Engineer: The target is an IMPACT family protein from Microbacteriaceae, possibly a single domain of it: MPRRFPATVAVPVEHEIVITKSRFITTVAPVCGVEDADRVIAEVRRRYWDARHNCTAMVTGVLGDQARSSDDGEPSGTAGVPMLEVLRRRGLTDVVAVVTRYFGGVKLGAGGLVRAYSTSVS

The starting design is an 86-residue minibinder: SKEYWKEKLEEINEGLEEVFELIKEGGIKEEGKEVLKKLLNRLMDLMEEFSDMIEEGESDERLEEVLEEMEELLEEIREAIERYKQ

Computed backbone of the complex, before any changes:
Amino acid sequence: MPRRFPATVAVPVEHEIVITKSRFITTVAPVCGVEDADRVIAEVRRRYWDARHNCTAMVTGVLGDQARSSDDGEPSGTAGVPMLEVLRRRGLTDVVAVVTRYFGGVKLGAGGLVRAYSTSVS
Amino acid sequence: SKEYWKEKLEEINEGLEEVFELIKEGGIKEEGKEVLKKLLNRLMDLMEEFSDMIEEGESDERLEEVLEEMEELLEEIREAIERYKQ
Repeated sequence: MPRRFPATVAVPVEHEIVITKSRFITTVAPVCGVEDADRVIAEVRRRYWDARHNCTAMVTGVLGDQARSSDDGEPSGTAGVPMLEVLRRRGLTDVVAVVTRYFGGVKLGAGGLVRAYSTSVS
Repeated sequence: SKEYWKEKLEEINEGLEEVFELIKEGGIKEEGKEVLKKLLNRLMDLMEEFSDMIEEGESDERLEEVLEEMEELLEEIREAIERYKQ
């Protein structure tokens, strides 16, 4: 039987949701190590240079034992950590997620942001 | 009333949405991106501050001052887009 490669997506997957007027644009990509994840992050940040926040989470290593996250100007613990928790709960490794947020004029509060970033990566 | 000021904030947000569409449609020359990024960040900082001021019951005089600053920033942003559009 030929082997199927669902994880061989040629380009990062991108998806947008709107929560309380804020736009959350999620990019998820497979990566080979931290340097590769950093290149993906830099490209997303260059593409959405006008966005206020490009928050990140990554898990790398064969055991998923290397992890990073960034809130990129969101209140501490409201973006990167929720995103990372979703990646870990799904058992993913060698992956980076970037969530780009455009503010929509309505604040979500810390609990709302946690839920929005979790939903965006889910 | 809080409803009046919330309506004013929504008008600013509509202007911001228009700005993002103009940037997307026309593209911005590289030399203009840093200027626009700073102006956009400043406007969004004020919008968040304004939202807090509404909820905290800030005086109409203070709210009007911040609203005028946001309106001026929107105009500056529109002028920068025209200057730096591709």

Where do they meet?

Analyst: The site takes in target strand residues R52 and Y102, and loop residues K21, W49 to A51, and F103 to K107. The binder faces it with helices 1 and 2 and the loop between them. All structures and binding effects here are computed predictions, not laboratory measurements.

Engineer: Each mutant builds on the running best, initially the starting design. What does N41D do? Binder N41, on helix 2, only grazes target R52.

Analyst: It is predicted to bind more tightly and becomes the running best. D41 forms a salt bridge and a backbone hydrogen bond with target R52. Pairing the charges probably outweighs the loss of binder K37's hydrogen bond to the target W49 backbone.

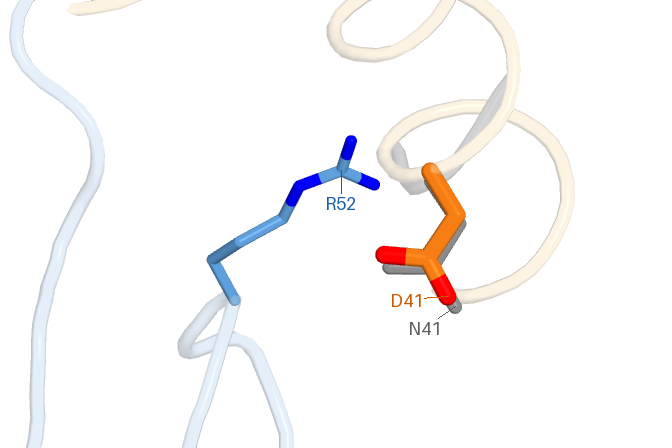
N41D beside target R52, with the old side chain gray, the new one orange and target residues blue. Dashes in these pictures mark polar contacts in a single prediction; the discussion ignores those that don't recur across predictions.

Engineer: Binder K33, also on helix 2, lies against target W49. What about K33T?

Analyst: That is a large predicted loss. Threonine still meets W49, so the local contacts don't explain it, though binder D41 loses its salt bridge to target R52.

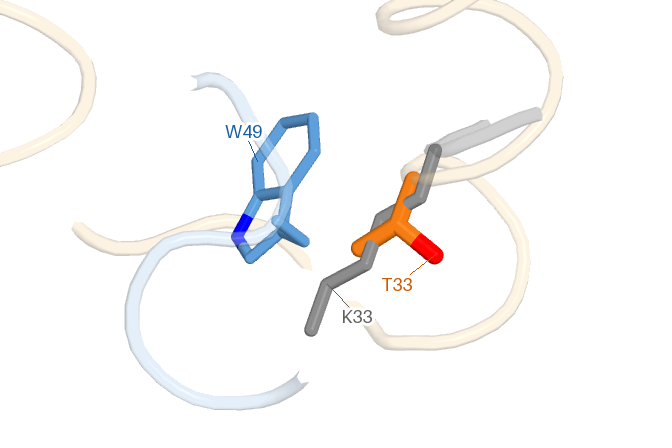
K33T beside target W49.

Engineer: D45E lengthens a helix 2 acid that forms a salt bridge with target R52. How does it fare?

Analyst: It ranks far worse. Glutamate hardly engages R52, and binder D41's bridge goes too. The charge is unchanged, so its placement seems to matter.

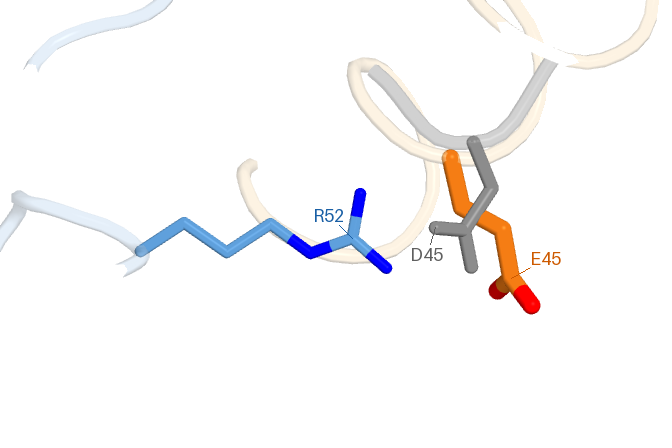
D45E beside target R52.

Engineer: And K37M? This helix 2 lysine rests on target W49 and hydrogen-bonds to the backbone of target A51.

Analyst: Predicted affinity is much lower. Methionine keeps the W49 contact, but its side chain cannot donate the hydrogen bond, which is the likely cost.

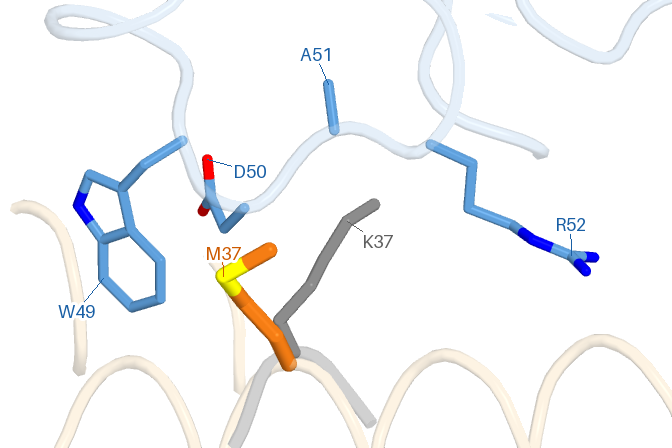
K37M with target W49, D50, A51 and R52.

Engineer: On helix 1, binder F20 sits against target D50 and Y102. What happens with F20L?

Analyst: It underperforms badly in silico. Leucine touches both residues, but binder D41 and E48 lose their bridges to target R52, and binder M44 leaves target F103. A flat ring here may help seat the wider interface.

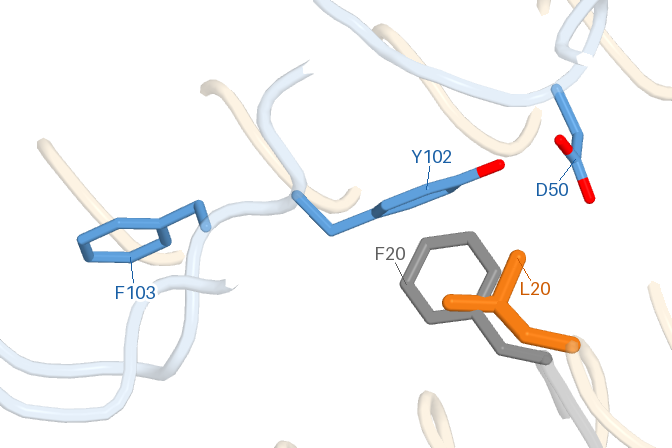
F20L with target D50, Y102 and F103.

Engineer: Binder E48, on helix 2, pairs with target R52 and contacts target F103 and K107. What does E48W give?

Analyst: A large predicted loss. Tryptophan retains the F103 and K107 contacts but cannot form the salt bridge, probably the main penalty. Binder N13 also loses packing against target G105, as does binder M44 against F103.

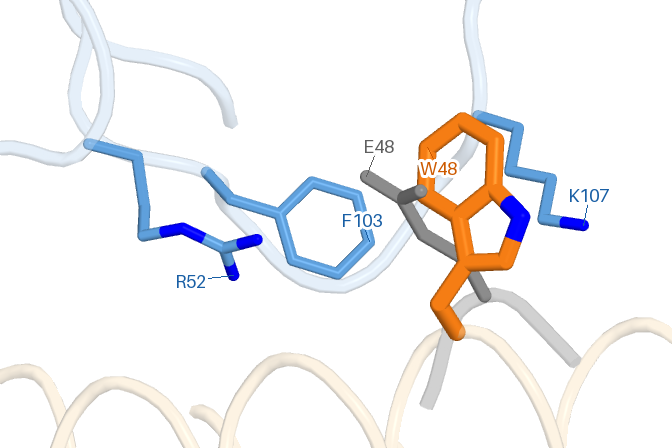
E48W with target R52, F103 and K107.

Engineer: What about N13V? In the running best, this helix 1 asparagine nestles against target G104 and G105 and hydrogen-bonds to their backbone.

Analyst: The mutant is predicted to bind more weakly. Valine stays against the glycines without those bonds, suggesting that this loop favors a polar partner. Binder E48's contact with target K107 also disappears.

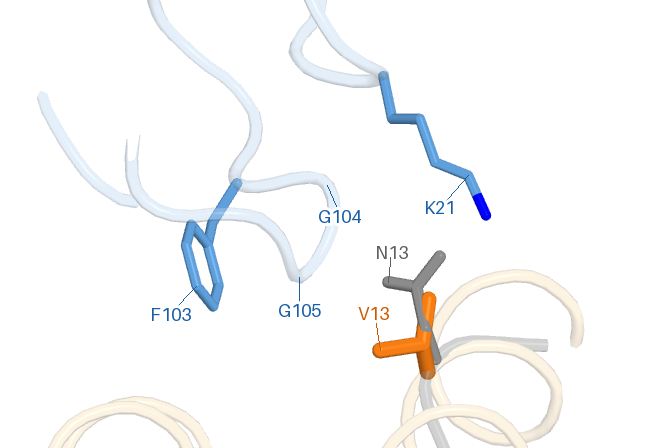
N13V with target K21, F103, G104 and G105.

Engineer: F20K puts a positive charge where the binder's ring meets target D50 and Y102. How does it rank?

Analyst: Far worse. Lysine touches Y102 but does not pair with D50, and binder D41's bridge to target R52 is lost. A flexible chain seems a poor substitute for the ring.

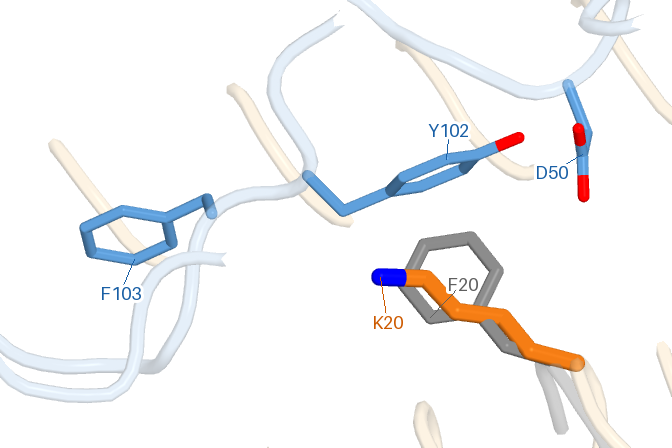
F20K with target D50, Y102 and F103.

Engineer: Binder S51, on helix 2, just brushes target K107. What does S51E do?

Analyst: It brings a predicted gain and joins D41 in the running best. Glutamate lies along K107 and hydrogen-bonds to its backbone. No salt bridge appears, so the benefit probably comes from reach.

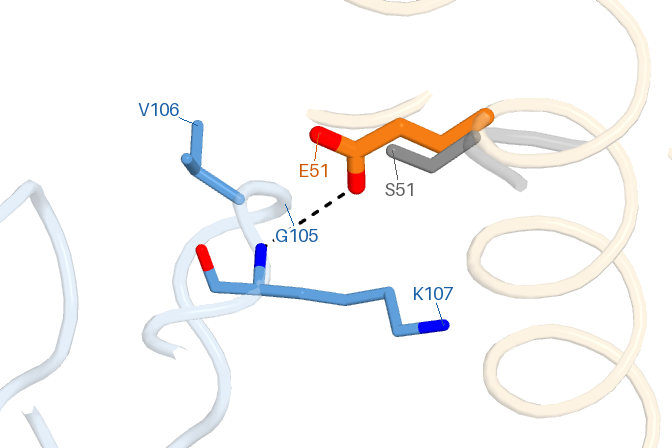
S51E with target G105, V106 and K107.

Engineer: And E48Y, replacing the glutamate that bridges to target R52 and touches target F103 and K107?

Analyst: Predicted affinity is far lower. Tyrosine keeps the packing but not the bridge, and binder D41 loses its bonds to R52 as well. Binder N13 gains contact with target G104, apparently too little to offset the disruption around the arginine.

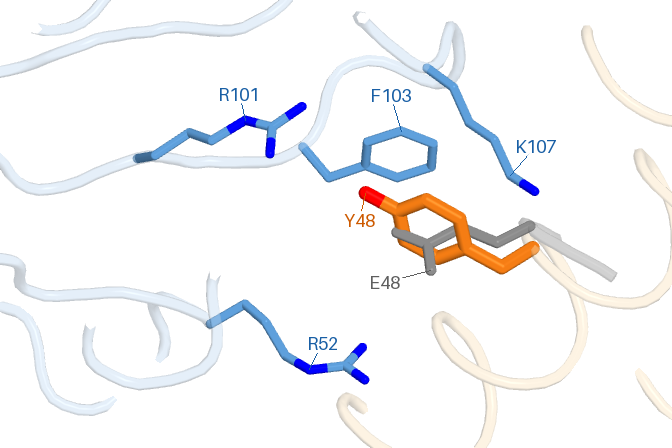
E48Y with target R52, R101, F103 and K107.

Engineer: With E51 in the binder, F20 still rests on target D50 and Y102. How does F20K fare in this background?

Analyst: It is predicted to bind much more weakly. Lysine now hydrogen-bonds to the target F103 backbone, while binder E51 loses its packing against target K107. Giving up the ring's contacts likely costs more than the new bond returns.

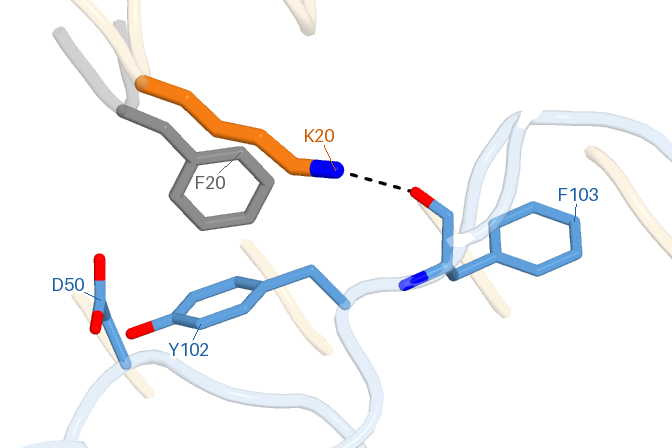
F20K in the E51 background, with target D50, Y102 and F103.

Engineer: What comes of D45G, at the binder aspartate paired with target R52?

Analyst: It ranks far worse. Glycine leaves almost no contact with R52. The missing salt bridge is the likely cause, and glycine may also loosen the helix.

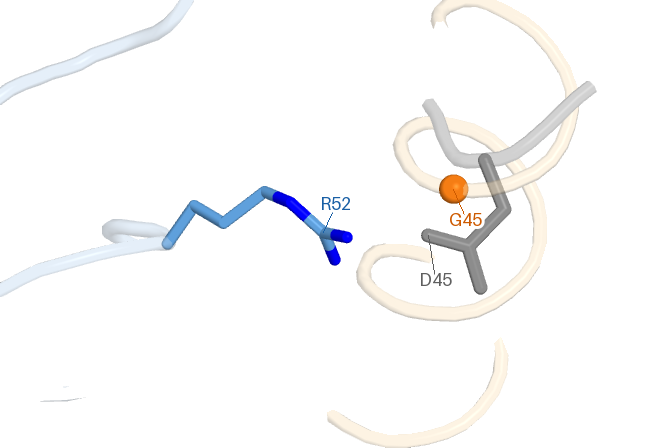
D45G beside target R52.

Engineer: F20H changes the binder ring lying against target D50 and Y102. What is the result?

Analyst: It outperforms the running best in silico and is carried forward. Histidine preserves both contacts and adds a hydrogen bond to D50. Binder I23 and L40 also settle against D50, and binder N13 against target G104. A flat ring with a polar edge appears to suit this aromatic and acidic patch.

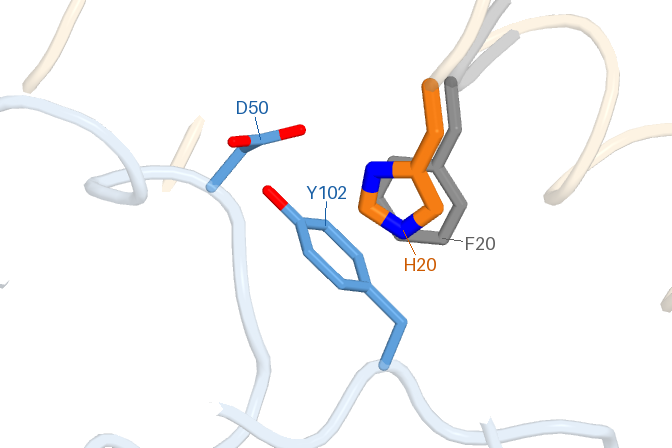
F20H with target D50 and Y102.

Engineer: And D45Y, putting a ring in place of that aspartate bridged to target R52?

Analyst: The predicted loss is large. Tyrosine scarcely meets R52, and binder D41's bonds to it vanish. Binder K37 regains its bond to the target W49 backbone, while binder N13 loses its bond to target G105. The arginine seems to need a short acid here.

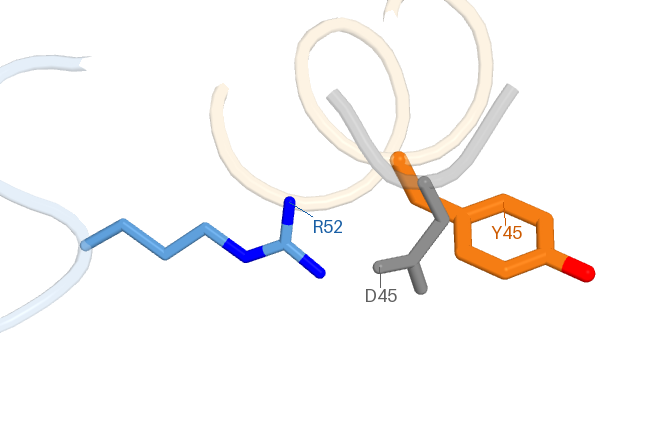
D45Y beside target R52.

Engineer: What about E48M? The binder glutamate still pairs with target R52 and lies against target F103 and K107.

Analyst: Predicted affinity is lower. Methionine keeps the packing without the bridge, and binder N13 disengages from target G105. The drop is milder than with the aromatics, perhaps because methionine is closer to glutamate in shape.

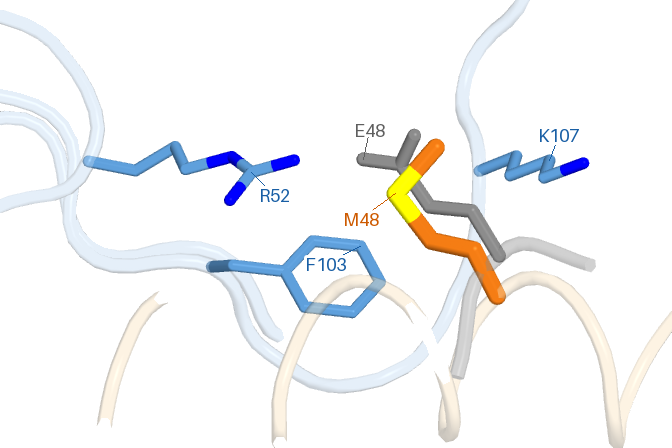
E48M with target R52, F103 and K107.

Engineer: Binder I28, in the connecting loop, leans on target W49. How does I28E do?

Analyst: It underperforms by a wide margin in silico. Glutamate makes little contact with W49, whose ring likely prefers a hydrophobic neighbor. Binder E51 picks up target V106, but binder K37 loses its bond to target A51, and binder N13 its hold on target G105.

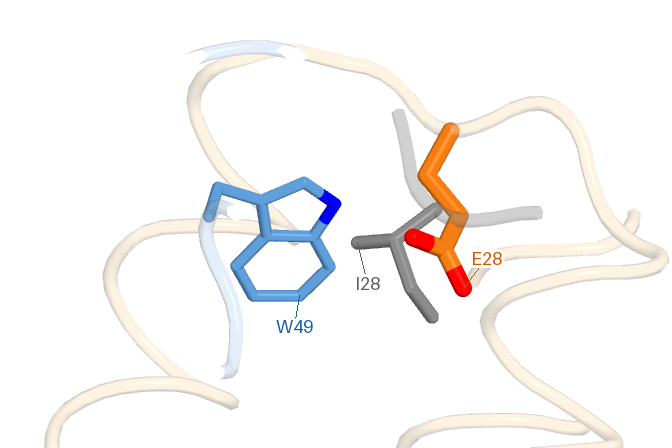
I28E beside target W49.

Engineer: K33L puts a hydrophobic residue where the binder's lysine touches target W49. What follows?

Analyst: It is predicted to bind far more weakly. Leucine still contacts W49, and only binder N13's hydrogen bond to target G105 is lost. The contacts don't account for so large a drop.

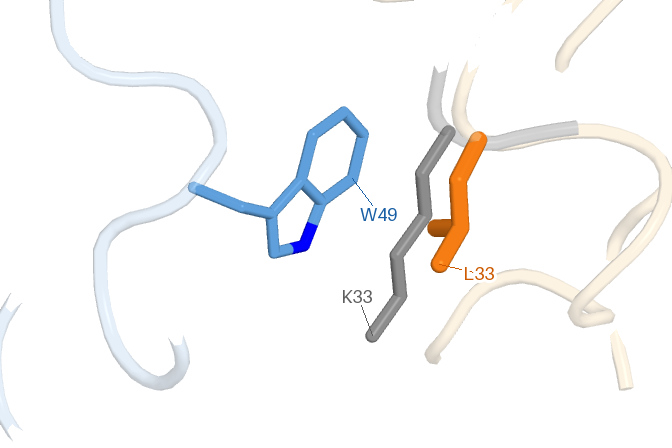
K33L beside target W49.

Engineer: And E51Q? The binder glutamate runs along target K107 and bonds to its backbone.

Analyst: It ranks about the same, so the running best keeps E51. Glutamine makes the same contacts, suggesting that length and hydrogen bonding matter more here than charge.

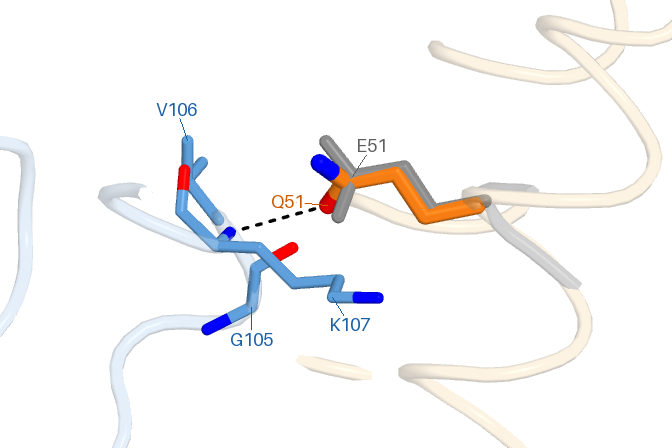
E51Q with target G105, V106 and K107.

Engineer: Which design is best overall?

Analyst: The one carrying N41D, S51E and F20H, which ranks far better than the start and has a confidently predicted interface: SKEYWKEKLEEINEGLEEVHELIKEGGIKEEGKEVLKKLLDRLMDLMEEFEDMIEEGESDERLEEVLEEMEELLEEIREAIERYKQ

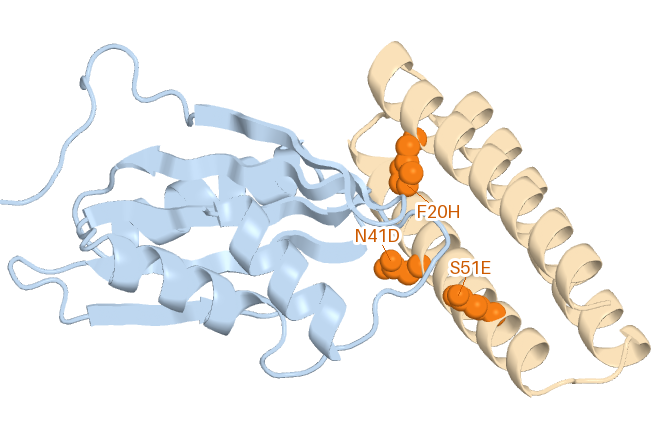
The final complex, with the target pale blue, the binder pale orange and the side chains changed by F20H, N41D and S51E as orange spheres.

Engineer: What does this target want from a binder?

Analyst: The predictions favor acids around target R52, supplied by binder D41, D45 and E48, with aspartate's shorter length preferred at 45. Against target D50 and Y102, they favor a flat ring at binder position 20, with hydrogen-bonding histidine the best of those tried. The target's loop backbone suits polar partners: binder N13 for target G104 and G105, binder K37 for target A51, and glutamate or glutamine at binder position 51 for target K107.

Target W49 is covered by the binder's hydrophobic I23, I28 and L36, along with K33 and K37. Binder M44 and M47 meet target F103, while binder E10 and D52 pair with target K21 and K107 respectively, though no replacement tests these methionines or acids.

The predictions argue against removing the acids around target R52, putting leucine or lysine at binder position 20, or placing an acid at 28. They also disfavor trading the binder's N13, K33 or K37 for hydrophobic side chains, even when the packing survives.